# Mutating a nanobody against a DUF882 domain-containing protein

Target sequence: MSFELTSLRRRDLLRSIASGIAAMGSGAVMSPVFARSGFVMPYGHADAYTSATFWAQPRVLRLHRPASNETVDACYWRDGQLDSAGYIRICRLLRDVQAGQAATIDMRLLNLLRGMQGWVEASYGIRDPYQVNSGYRTQATNKSTEGAARHSLHMKGQAVDGLHPGLPLEYTGNLFKAFQGGGVGFYLNSKKFIHADVGSVRQWRG

Starting nanobody, numbered sequentially along its chain: QVQLVESGGGLVQAGGSLRLSCAASGSIVGRAITGWYRQAPGKQRELVAAIFINGKPLYADSVKGRFTLSRDNAKNTVYLQMNSLKPEDTAVYYCNVFGRGDYWGQGTQVTVSS

Structure prediction before any mutation:
Amino acid sequence: MSFELTSLRRRDLLRSIASGIAAMGSGAVMSPVFARSGFVMPYGHADAYTSATFWAQPRVLRLHRPASNETVDACYWRDGQLDSAGYIRICRLLRDVQAGQAATIDMRLLNLLRGMQGWVEASYGIRDPYQVNSGYRTQATNKSTEGAARHSLHMKGQAVDGLHPGLPLEYTGNLFKAFQGGGVGFYLNSKKFIHADVGSVRQWRG
Amino acid sequence: QVQLVESGGGLVQAGGSLRLSCAASGSIVGRAITGWYRQAPGKQRELVAAIFINGKPLYADSVKGRFTLSRDNAKNTVYLQMNSLKPEDTAVYYCNVFGRGDYWGQGTQVTVSS
Repeated sequence: MSFELTSLRRRDLLRSIASGIAAMGSGAVMSPVFARSGFVMPYGHADAYTSATFWAQPRVLRLHRPASNETVDACYWRDGQLDSAGYIRICRLLRDVQAGQAATIDMRLLNLLRGMQGWVEASYGIRDPYQVNSGYRTQATNKSTEGAARHSLHMKGQAVDGLHPGLPLEYTGNLFKAFQGGGVGFYLNSKKFIHADVGSVRQWRG
Repeated sequence: QVQLVESGGGLVQAGGSLRLSCAASGSIVGRAITGWYRQAPGKQRELVAAIFINGKPLYADSVKGRFTLSRDNAKNTVYLQMNSLKPEDTAVYYCNVFGRGDYWGQGTQVTVSS
């Protein structure tokens, strides 16, 4: 139980998500230009949520990192250009906190997070920061991470583990799937997070 | 603890150049985001330039093409070459190293007269 809007009955919310995601999946899918142009936004938003209109606006991320108790609210892209100051603030938040090392983060991953966060804001008015449990990982941290894949996209700045505190976990994972931006891992039981990346489109349960 | 020693600030005419240096204690420059921020009177501290561990630099729009950030990992030092200076570049310039901790230098004044 994370907030007032999530007090919607779970079954009703899951039915709505499944119906909306299925409708969204009938439209245009990911294109090779996602790194700059963003993803095709799911249907079910108001008209102001068209893909072109959405991606033309400043791209802001609101992220929280429990491991360091940091929160960022930063614009990484505006007026057709990278916003270097905001991008660096986001990269600092997404760093390997255990190793104390930051790396560049793939723009496609930021756009995937922005698309999901913006869709949720527009659809439900939920503005809670996305909670980041893991972003970039050094090799050493990846080896010491229980359940981590040997070819982890976390080591390339191409993956994030987290959750939206205002939403059920499975809903969040299905929303990432609707963007078709990469892999989605559903860790619904003991670990309680969603893995999202910008590798091949695939899904699994952990 | 990490100590940062900045040098190279001063007074310069518009159109002139300065080179800032920041020497860090210990071998940290190649293992952290390092760079420069500046703060003019009455304004918030803002990014000027930063360089990631992989050597990729990023610049604020206001300095692109005029400023060049570089580092020397062997000397544990980061440099900011500032060309075509303008009066609006007048500020205190701070070296920053961000990794396990968030370390700041004491600042060096750059004043560009018109």

Nothing was measured in a laboratory: structures and outcomes alike were computed predictions.

## Phe98Gln + Asp102Gln

Phe98Gln + Asp102Gln was flagged as possibly neutral for predicted affinity. In the binder's CDR3 loop, Phe98 had rested against target Arg92 and Arg95, while Asp102 formed a salt bridge with that same Arg92. Gln98 packed only against target Arg92, and Gln102 hardly reached it.

The backbones of binder Gly99 and Arg100 gained hydrogen bonds to target Arg92 and Arg95, respectively, although Arg100 lost its bond to target Gly100. These new bonds may have offset the losses. The starting design remained the incumbent, the best design so far.

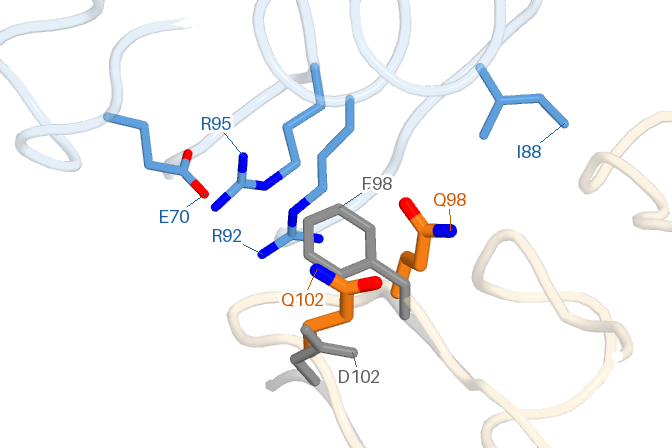
Phe98Gln + Asp102Gln near target Glu70, Ile88, Arg92 and Arg95, with old side chains gray, new ones orange and target residues blue. Throughout, dashed lines are the polar contacts of just the one model drawn; the text follows the consensus of the predictions, so the two can differ.

## Lys56Ile

By prediction, Lys56Ile probably left the binder holding the target more tightly. This CDR2 position only grazed target Thr104 with either side chain, so the contacts did not explain the gain. Ile56 was carried forward in the new incumbent.

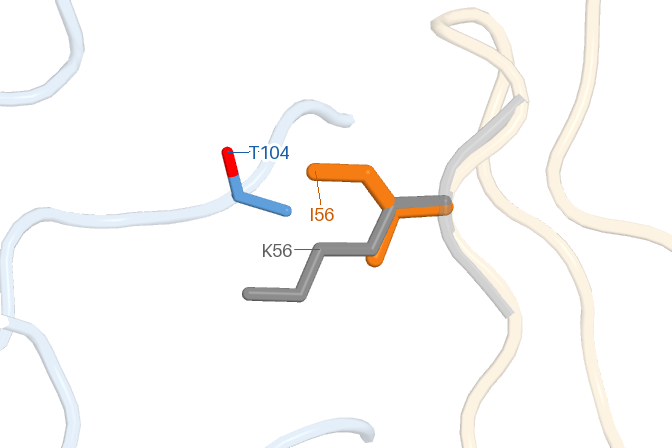
Lys56Ile beside target Thr104.

## Gly99Ser + Arg100Tyr

The modelled interface of Gly99Ser + Arg100Tyr was likely better than the incumbent's. In CDR3, Gly99 had merely brushed target Arg95 and Gly100, whereas Ser99 hydrogen-bonded to the backbone of the latter. Binder Arg100 had packed against target Ala99 and shared a backbone hydrogen bond with target Gly100. Tyr100 lay against both and bonded to the Ala99 backbone instead.

Small residues leave a loop's backbone accessible, which may have suited a hydroxyl group and a flat ring here. Neither mutation was tried alone, and both were kept.

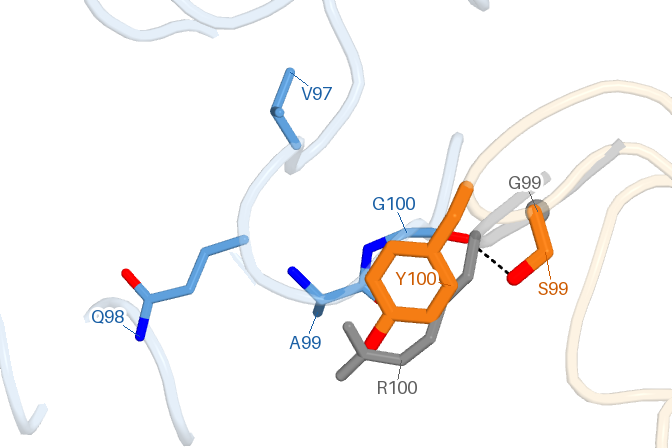
Gly99Ser + Arg100Tyr with target Val97, Gln98, Ala99 and Gly100.

## Arg31Ser

Introducing Arg31Ser led to much looser predicted binding. Arg31, in CDR1, had only skimmed target Gln101, and Ser31 made similarly faint contact with target Gly100 and Gln101. So small a difference did not account for the loss. The incumbent kept Arg31.

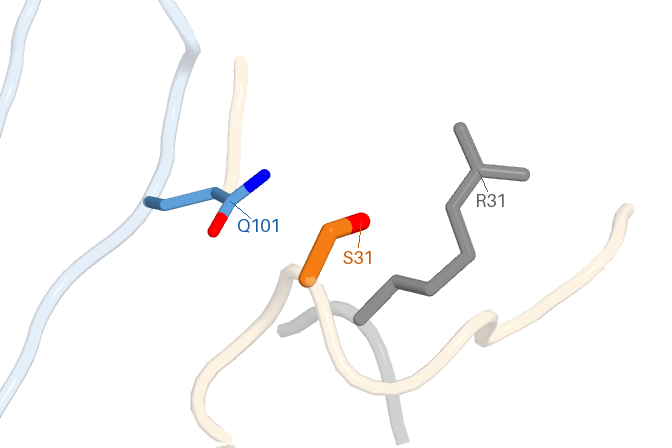
Arg31Ser beside target Gln101.

## Phe98Glu

The Phe98Glu variant was expected to bind far less tightly than the incumbent and was discarded. The phenyl ring had packed against target Arg92 and Arg95, but the variant could not be placed reliably. Although glutamate might seem a natural partner for arginines, its charge apparently could not replace that packing.

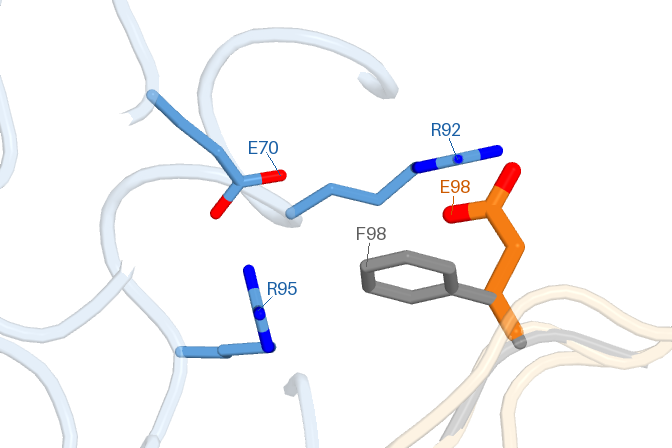
Phe98Glu laid onto the earlier design's pose, with target Glu70, Arg92 and Arg95.

## Ile33Thr + Asp102Ser

Ile33Thr + Asp102Ser was flagged for a possible large loss of predicted affinity. Ile33 in CDR1 had packed against target Ala102, and binder Asp102 had paired with target Arg92. Threonine offered less nonpolar surface and serine no charge, but the variant's pose was uncertain and the two effects could not be separated. Neither mutation was kept.

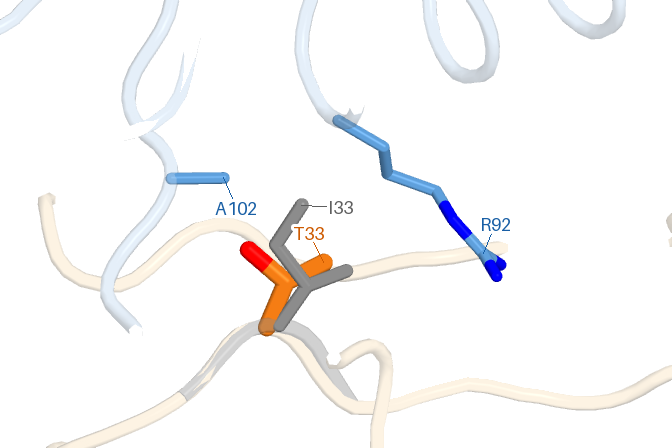
Ile33Thr laid onto the earlier design's pose, with target Arg92 and Ala102.

## Arg31Leu + Phe98Val

Arg31Leu + Phe98Val probably left the binder much less tightly bound, according to the prediction. No dependable pose emerged. Valine may have been too short to span target Arg92 and Arg95 as Phe98 had, but replacing binder Arg31, near target Gln101, could also have contributed. The incumbent stood.

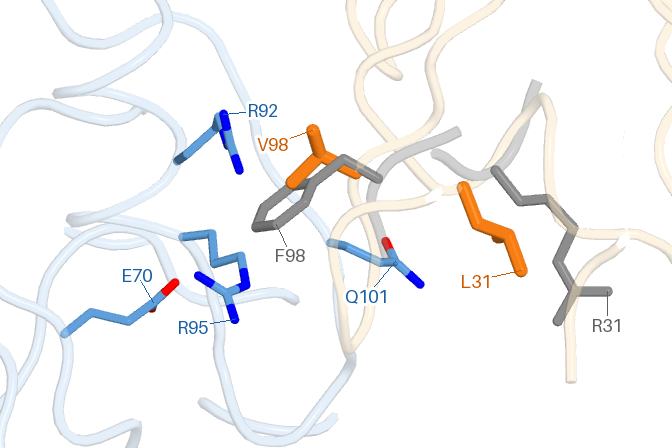
Arg31Leu + Phe98Val with target Glu70, Arg92, Arg95 and Gln101.

## Asn54Leu

The computed interface of Asn54Leu was likely far worse than the incumbent's. Asn54 in CDR2 had lightly touched target Thr104, while Leu54 found no consistent partner. The lost contact seemed too small to explain the result, though asparagine often supports turns and may have helped shape this loop. Asn54 stayed.

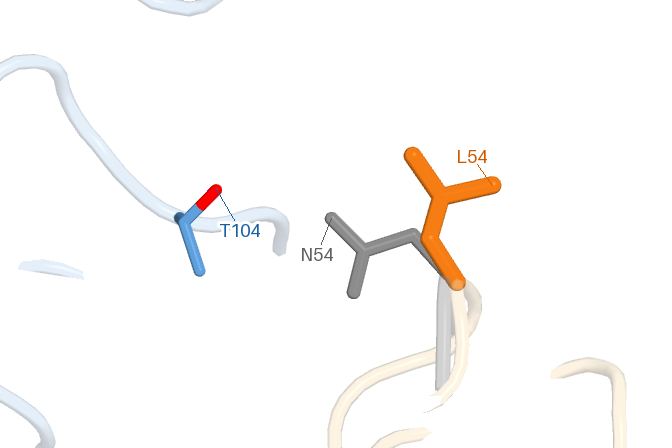
Asn54Leu beside target Thr104.

## Arg31Ala + Leu58Ser

With Arg31Ala + Leu58Ser introduced, predicted binding became much looser. Leu58 in CDR2 had sat against target Leu82, Tyr87 and Ile88, a hydrophobic patch that small, polar serine would cover poorly. However, the variant had no trustworthy pose, and shortening binder Arg31 had already been costly alone, so neither mutation could be singled out. Both were dropped.

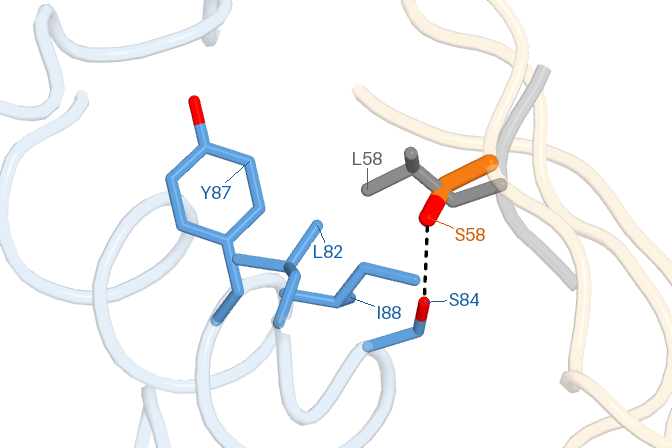
Leu58Ser with target Leu82, Ser84, Tyr87 and Ile88.

## Asp102Lys

The Asp102Lys variant was expected to hold the target far more weakly than the incumbent did. It replaced the binder's salt-bridge partner for target Arg92 with a positive charge. Lost attraction and added repulsion were plausible causes, although the variant's placement was too uncertain to show either. Asp102 was retained.

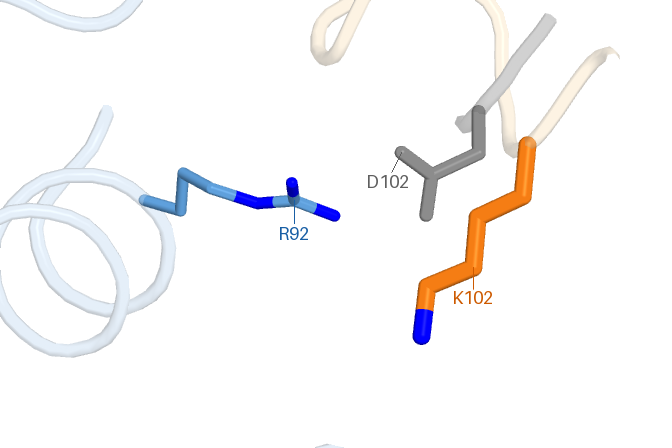
Asp102Lys laid onto the earlier design's pose, beside target Arg92.

## Phe52Ile + Tyr100Met

Phe52Ile + Tyr100Met drew a flag for a possible loss of predicted affinity. Phe52 in CDR2 had packed against target Ile88, Cys91, Ala103 and Thr104. Ile52 kept the last three and added target Ala102, but no longer packed against Ile88 on the helix.

In CDR3, Met100 retained only the packing against target Gly100, and the hydrogen bonds from binder positions 99 and 100 disappeared. Removing either aromatic ring could have mattered, and the incumbent kept both.

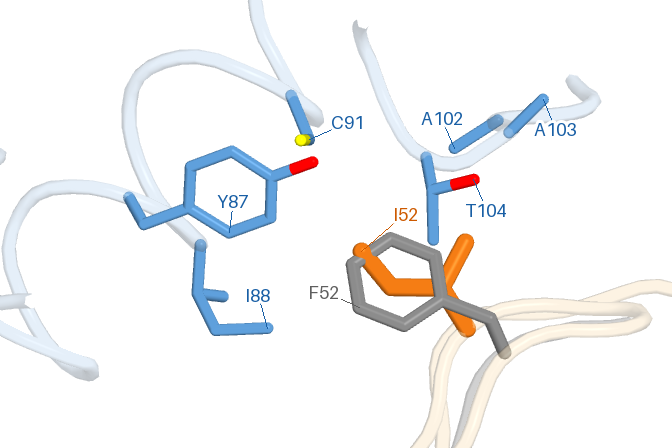
Phe52Ile with target Tyr87, Ile88, Cys91, Ala102, Ala103 and Thr104.

## Asp102Gly

In the prediction, Asp102Gly probably weakened binding greatly. Glycine could not form the salt bridge with target Arg92, and no reliable pose was found. Since no positive charge was introduced, losing the aspartate appeared costly in itself, though added flexibility may have contributed. Glutamine had been tolerated here, but alongside Gln98 and new backbone bonds in the starting CDR3. The incumbent was unchanged.

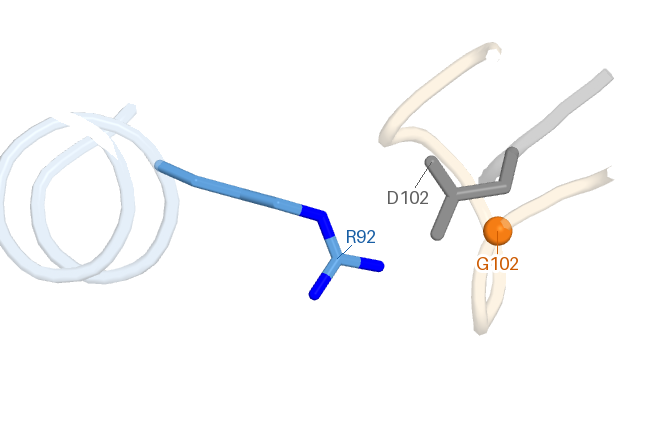
Asp102Gly beside target Arg92.

## Ile33Leu + Ile53Val

The predicted interface of Ile33Leu + Ile53Val likely surpassed the incumbent's. Binder Ile33 had packed only against target Ala102, whereas Leu33 also reached Ile88 and Arg92 on the target helix. In CDR2, Val53 kept the contact with target Gln101, added Ala102 and Ala103, and formed a backbone-to-backbone hydrogen bond with that Ala102.

Nearby, binder Asn54 gained packing against target Ala103, Leu58 exchanged target Leu82 for Ser84, and Tyr100 bonded to the backbone of target Gln98. Framework Leu47 lost its contact with target Ala85. Moving one branch and trimming one carbon may together have let the surfaces fit more closely. Both mutations entered the incumbent.

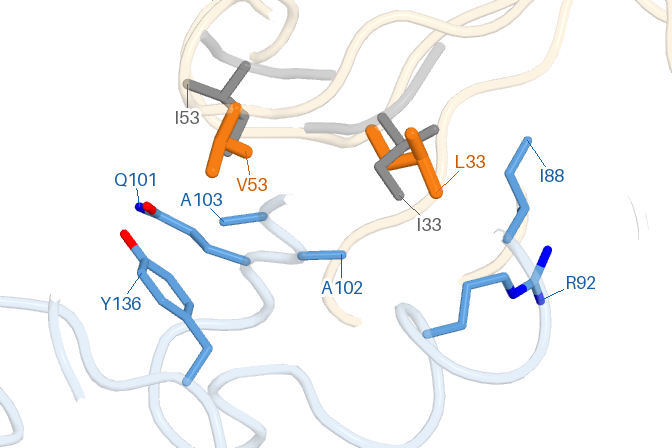
Ile33Leu + Ile53Val with target Ile88, Arg92, Gln101, Ala102, Ala103 and Tyr136.

## Arg31Leu + Tyr100Val

Introducing Arg31Leu + Tyr100Val left predicted binding about steady. Leu31, like arginine, only brushed target Gly100 and Gln101. Val100 gave up the tyrosine's packing and hydrogen bonds along target Gln98 to Gly100, and binder Ser99 lost its bond too. The contacts did not explain the tolerance: either those interactions were dispensable here or Leu31 somehow compensated. The pair was not adopted.

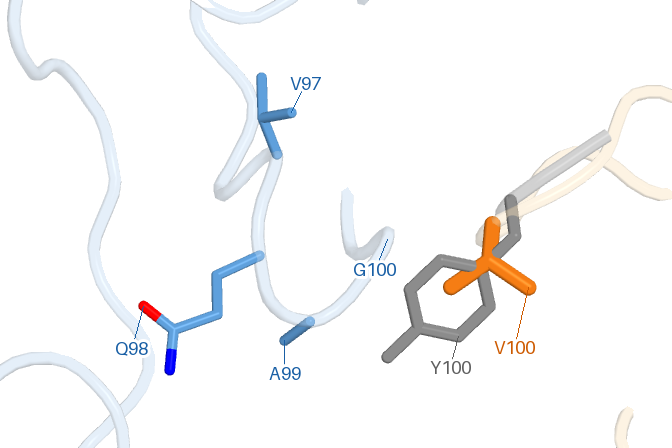
Tyr100Val with target Val97, Gln98, Ala99 and Gly100.

## Phe98Ile + Ser99Thr

The Phe98Ile + Ser99Thr variant was expected to bind much less tightly than the incumbent. Ile98 packed against target Arg92 but not Arg95. Thr99 lacked serine's bond to target Gly100, and its backbone, like that of binder Tyr100, bonded to target Arg95.

Binder Leu47 and Leu58 regained target Ala85 and Leu82, respectively, but Leu33 lost target Arg92, and Val53 lost its packing against target Ala102 and Ala103. The pair seemed to undo part of the incumbent's closer fit and was rejected.

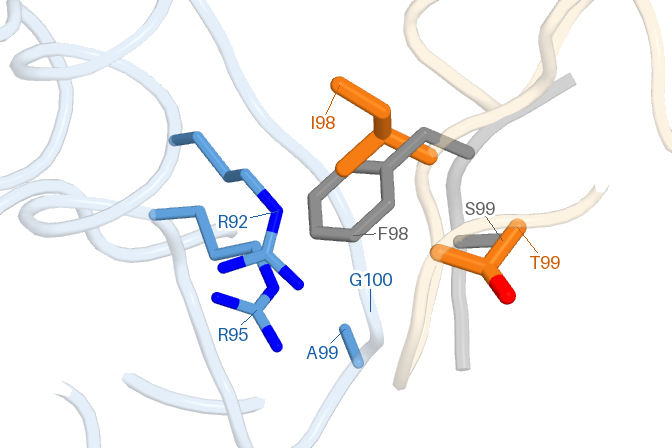
Phe98Ile + Ser99Thr with target Arg92, Arg95, Ala99 and Gly100.

## Arg31Thr

Arg31Thr was flagged for a possible drop in predicted affinity. Thr31 packed against target Gln101, which arginine had only grazed, but binder Tyr100 stopped packing against target Gln98. As with serine, a short side chain may have supported the binder's loops less well. Arg31 remained.

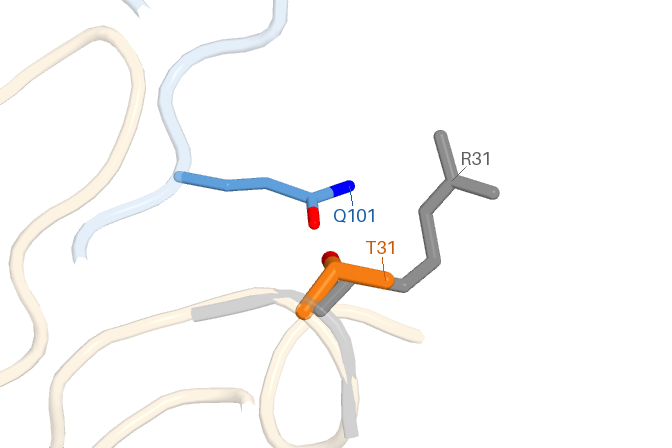
Arg31Thr beside target Gln101.

## Ala50Trp + Leu58Glu

Ala50Trp + Leu58Glu probably left the modelled binder far more loosely attached. In CDR2, Ala50 had scarcely reached target Ile88, while Trp50 packed against target Ser84 and Ile88. Glu58 held none of leucine's contacts with target Ser84, Tyr87 and Ile88, and binder Val53 lost its backbone bond and its packing against target Gln101 and Ala102. Added bulk, a charge beside a hydrophobic patch, or both may have been responsible. Neither mutation was kept.

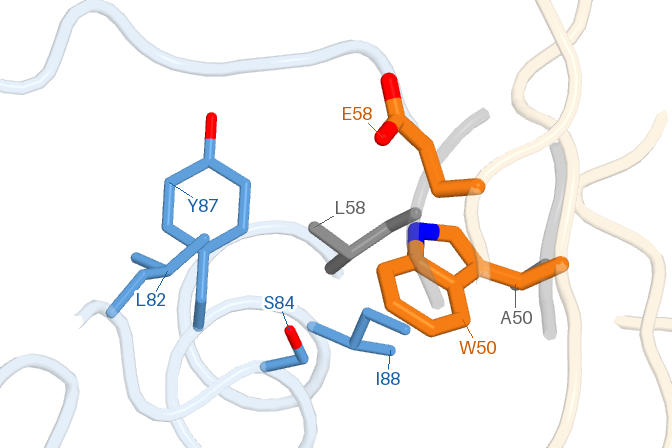
Ala50Trp + Leu58Glu with target Leu82, Ser84, Tyr87 and Ile88.

## Arg31Lys

The Arg31Lys variant was expected to bind about as well as the incumbent. Both long, positive side chains made only glancing contact with target Gly100 and Gln101, consistent with a conservative exchange. The incumbent was retained.

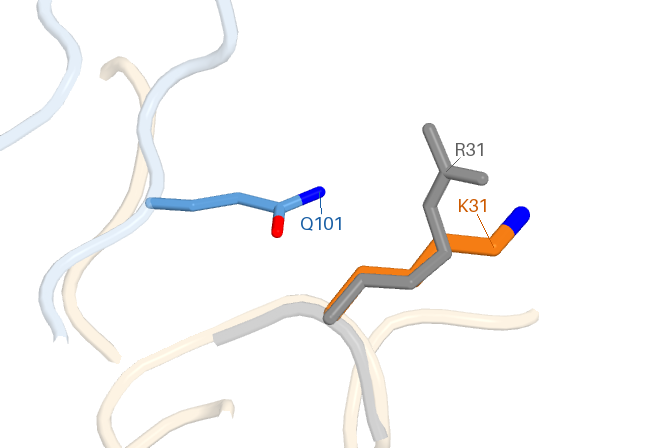
Arg31Lys beside target Gln101.

## Ile33Leu + Ile53Val + Lys56Ile + Gly99Ser + Arg100Tyr

The best design overall carried these five mutations. It was predicted to bind far better than the starting nanobody, and its interface was modelled with confidence.

Final sequence: QVQLVESGGGLVQAGGSLRLSCAASGSIVGRALTGWYRQAPGKQRELVAAIFVNGIPLYADSVKGRFTLSRDNAKNTVYLQMNSLKPEDTAVYYCNVFSYGDYWGQGTQVTVSS

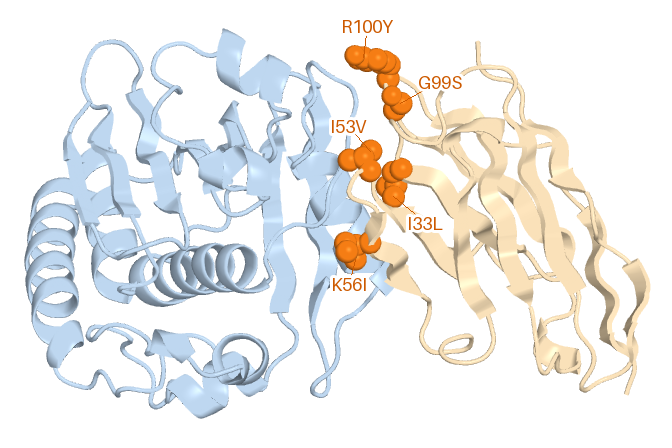
The whole final complex, with the target pale blue, the binder pale orange and side chains that differ from the start as orange spheres.

## What the target wanted from a binder

The predictions favored hydrophobic side chains across the target helix and the loop following it. Binder Leu33, Leu47, Phe52 and Leu58 all met target Ile88, with Leu33 and Phe52 also reaching the loop, while the Tyr59 backbone bonded to target Ser84. Along target Gln101 to Thr104, compact Val53 supplied packing and a backbone bond. In the final model, polar Asn54 hydrogen-bonded to target Thr104, and nonpolar Ile56 packed against it.

In CDR3, the favored arrangement was aromatic Phe98 against target Arg92 and Arg95, with acidic Asp102 paired to the former. Among replacements at these two positions, only the double glutamine in the starting design held level. Binder Ser99 and Tyr100 jointly improved predicted binding along the target's loop backbone, although Val100 was later tolerated alongside Leu31.

The predictions argued against Glu98, Lys102, Gly102 and Leu54 in the binder, and against serine or threonine at position 31, where longer side chains fared better despite making little contact. Polar replacements for Leu58 or Ile33, tryptophan at 50, and smaller branched residues at 52 or 98 also appeared in weaker predicted binders, but only in pairs, so their individual costs remained uncertain.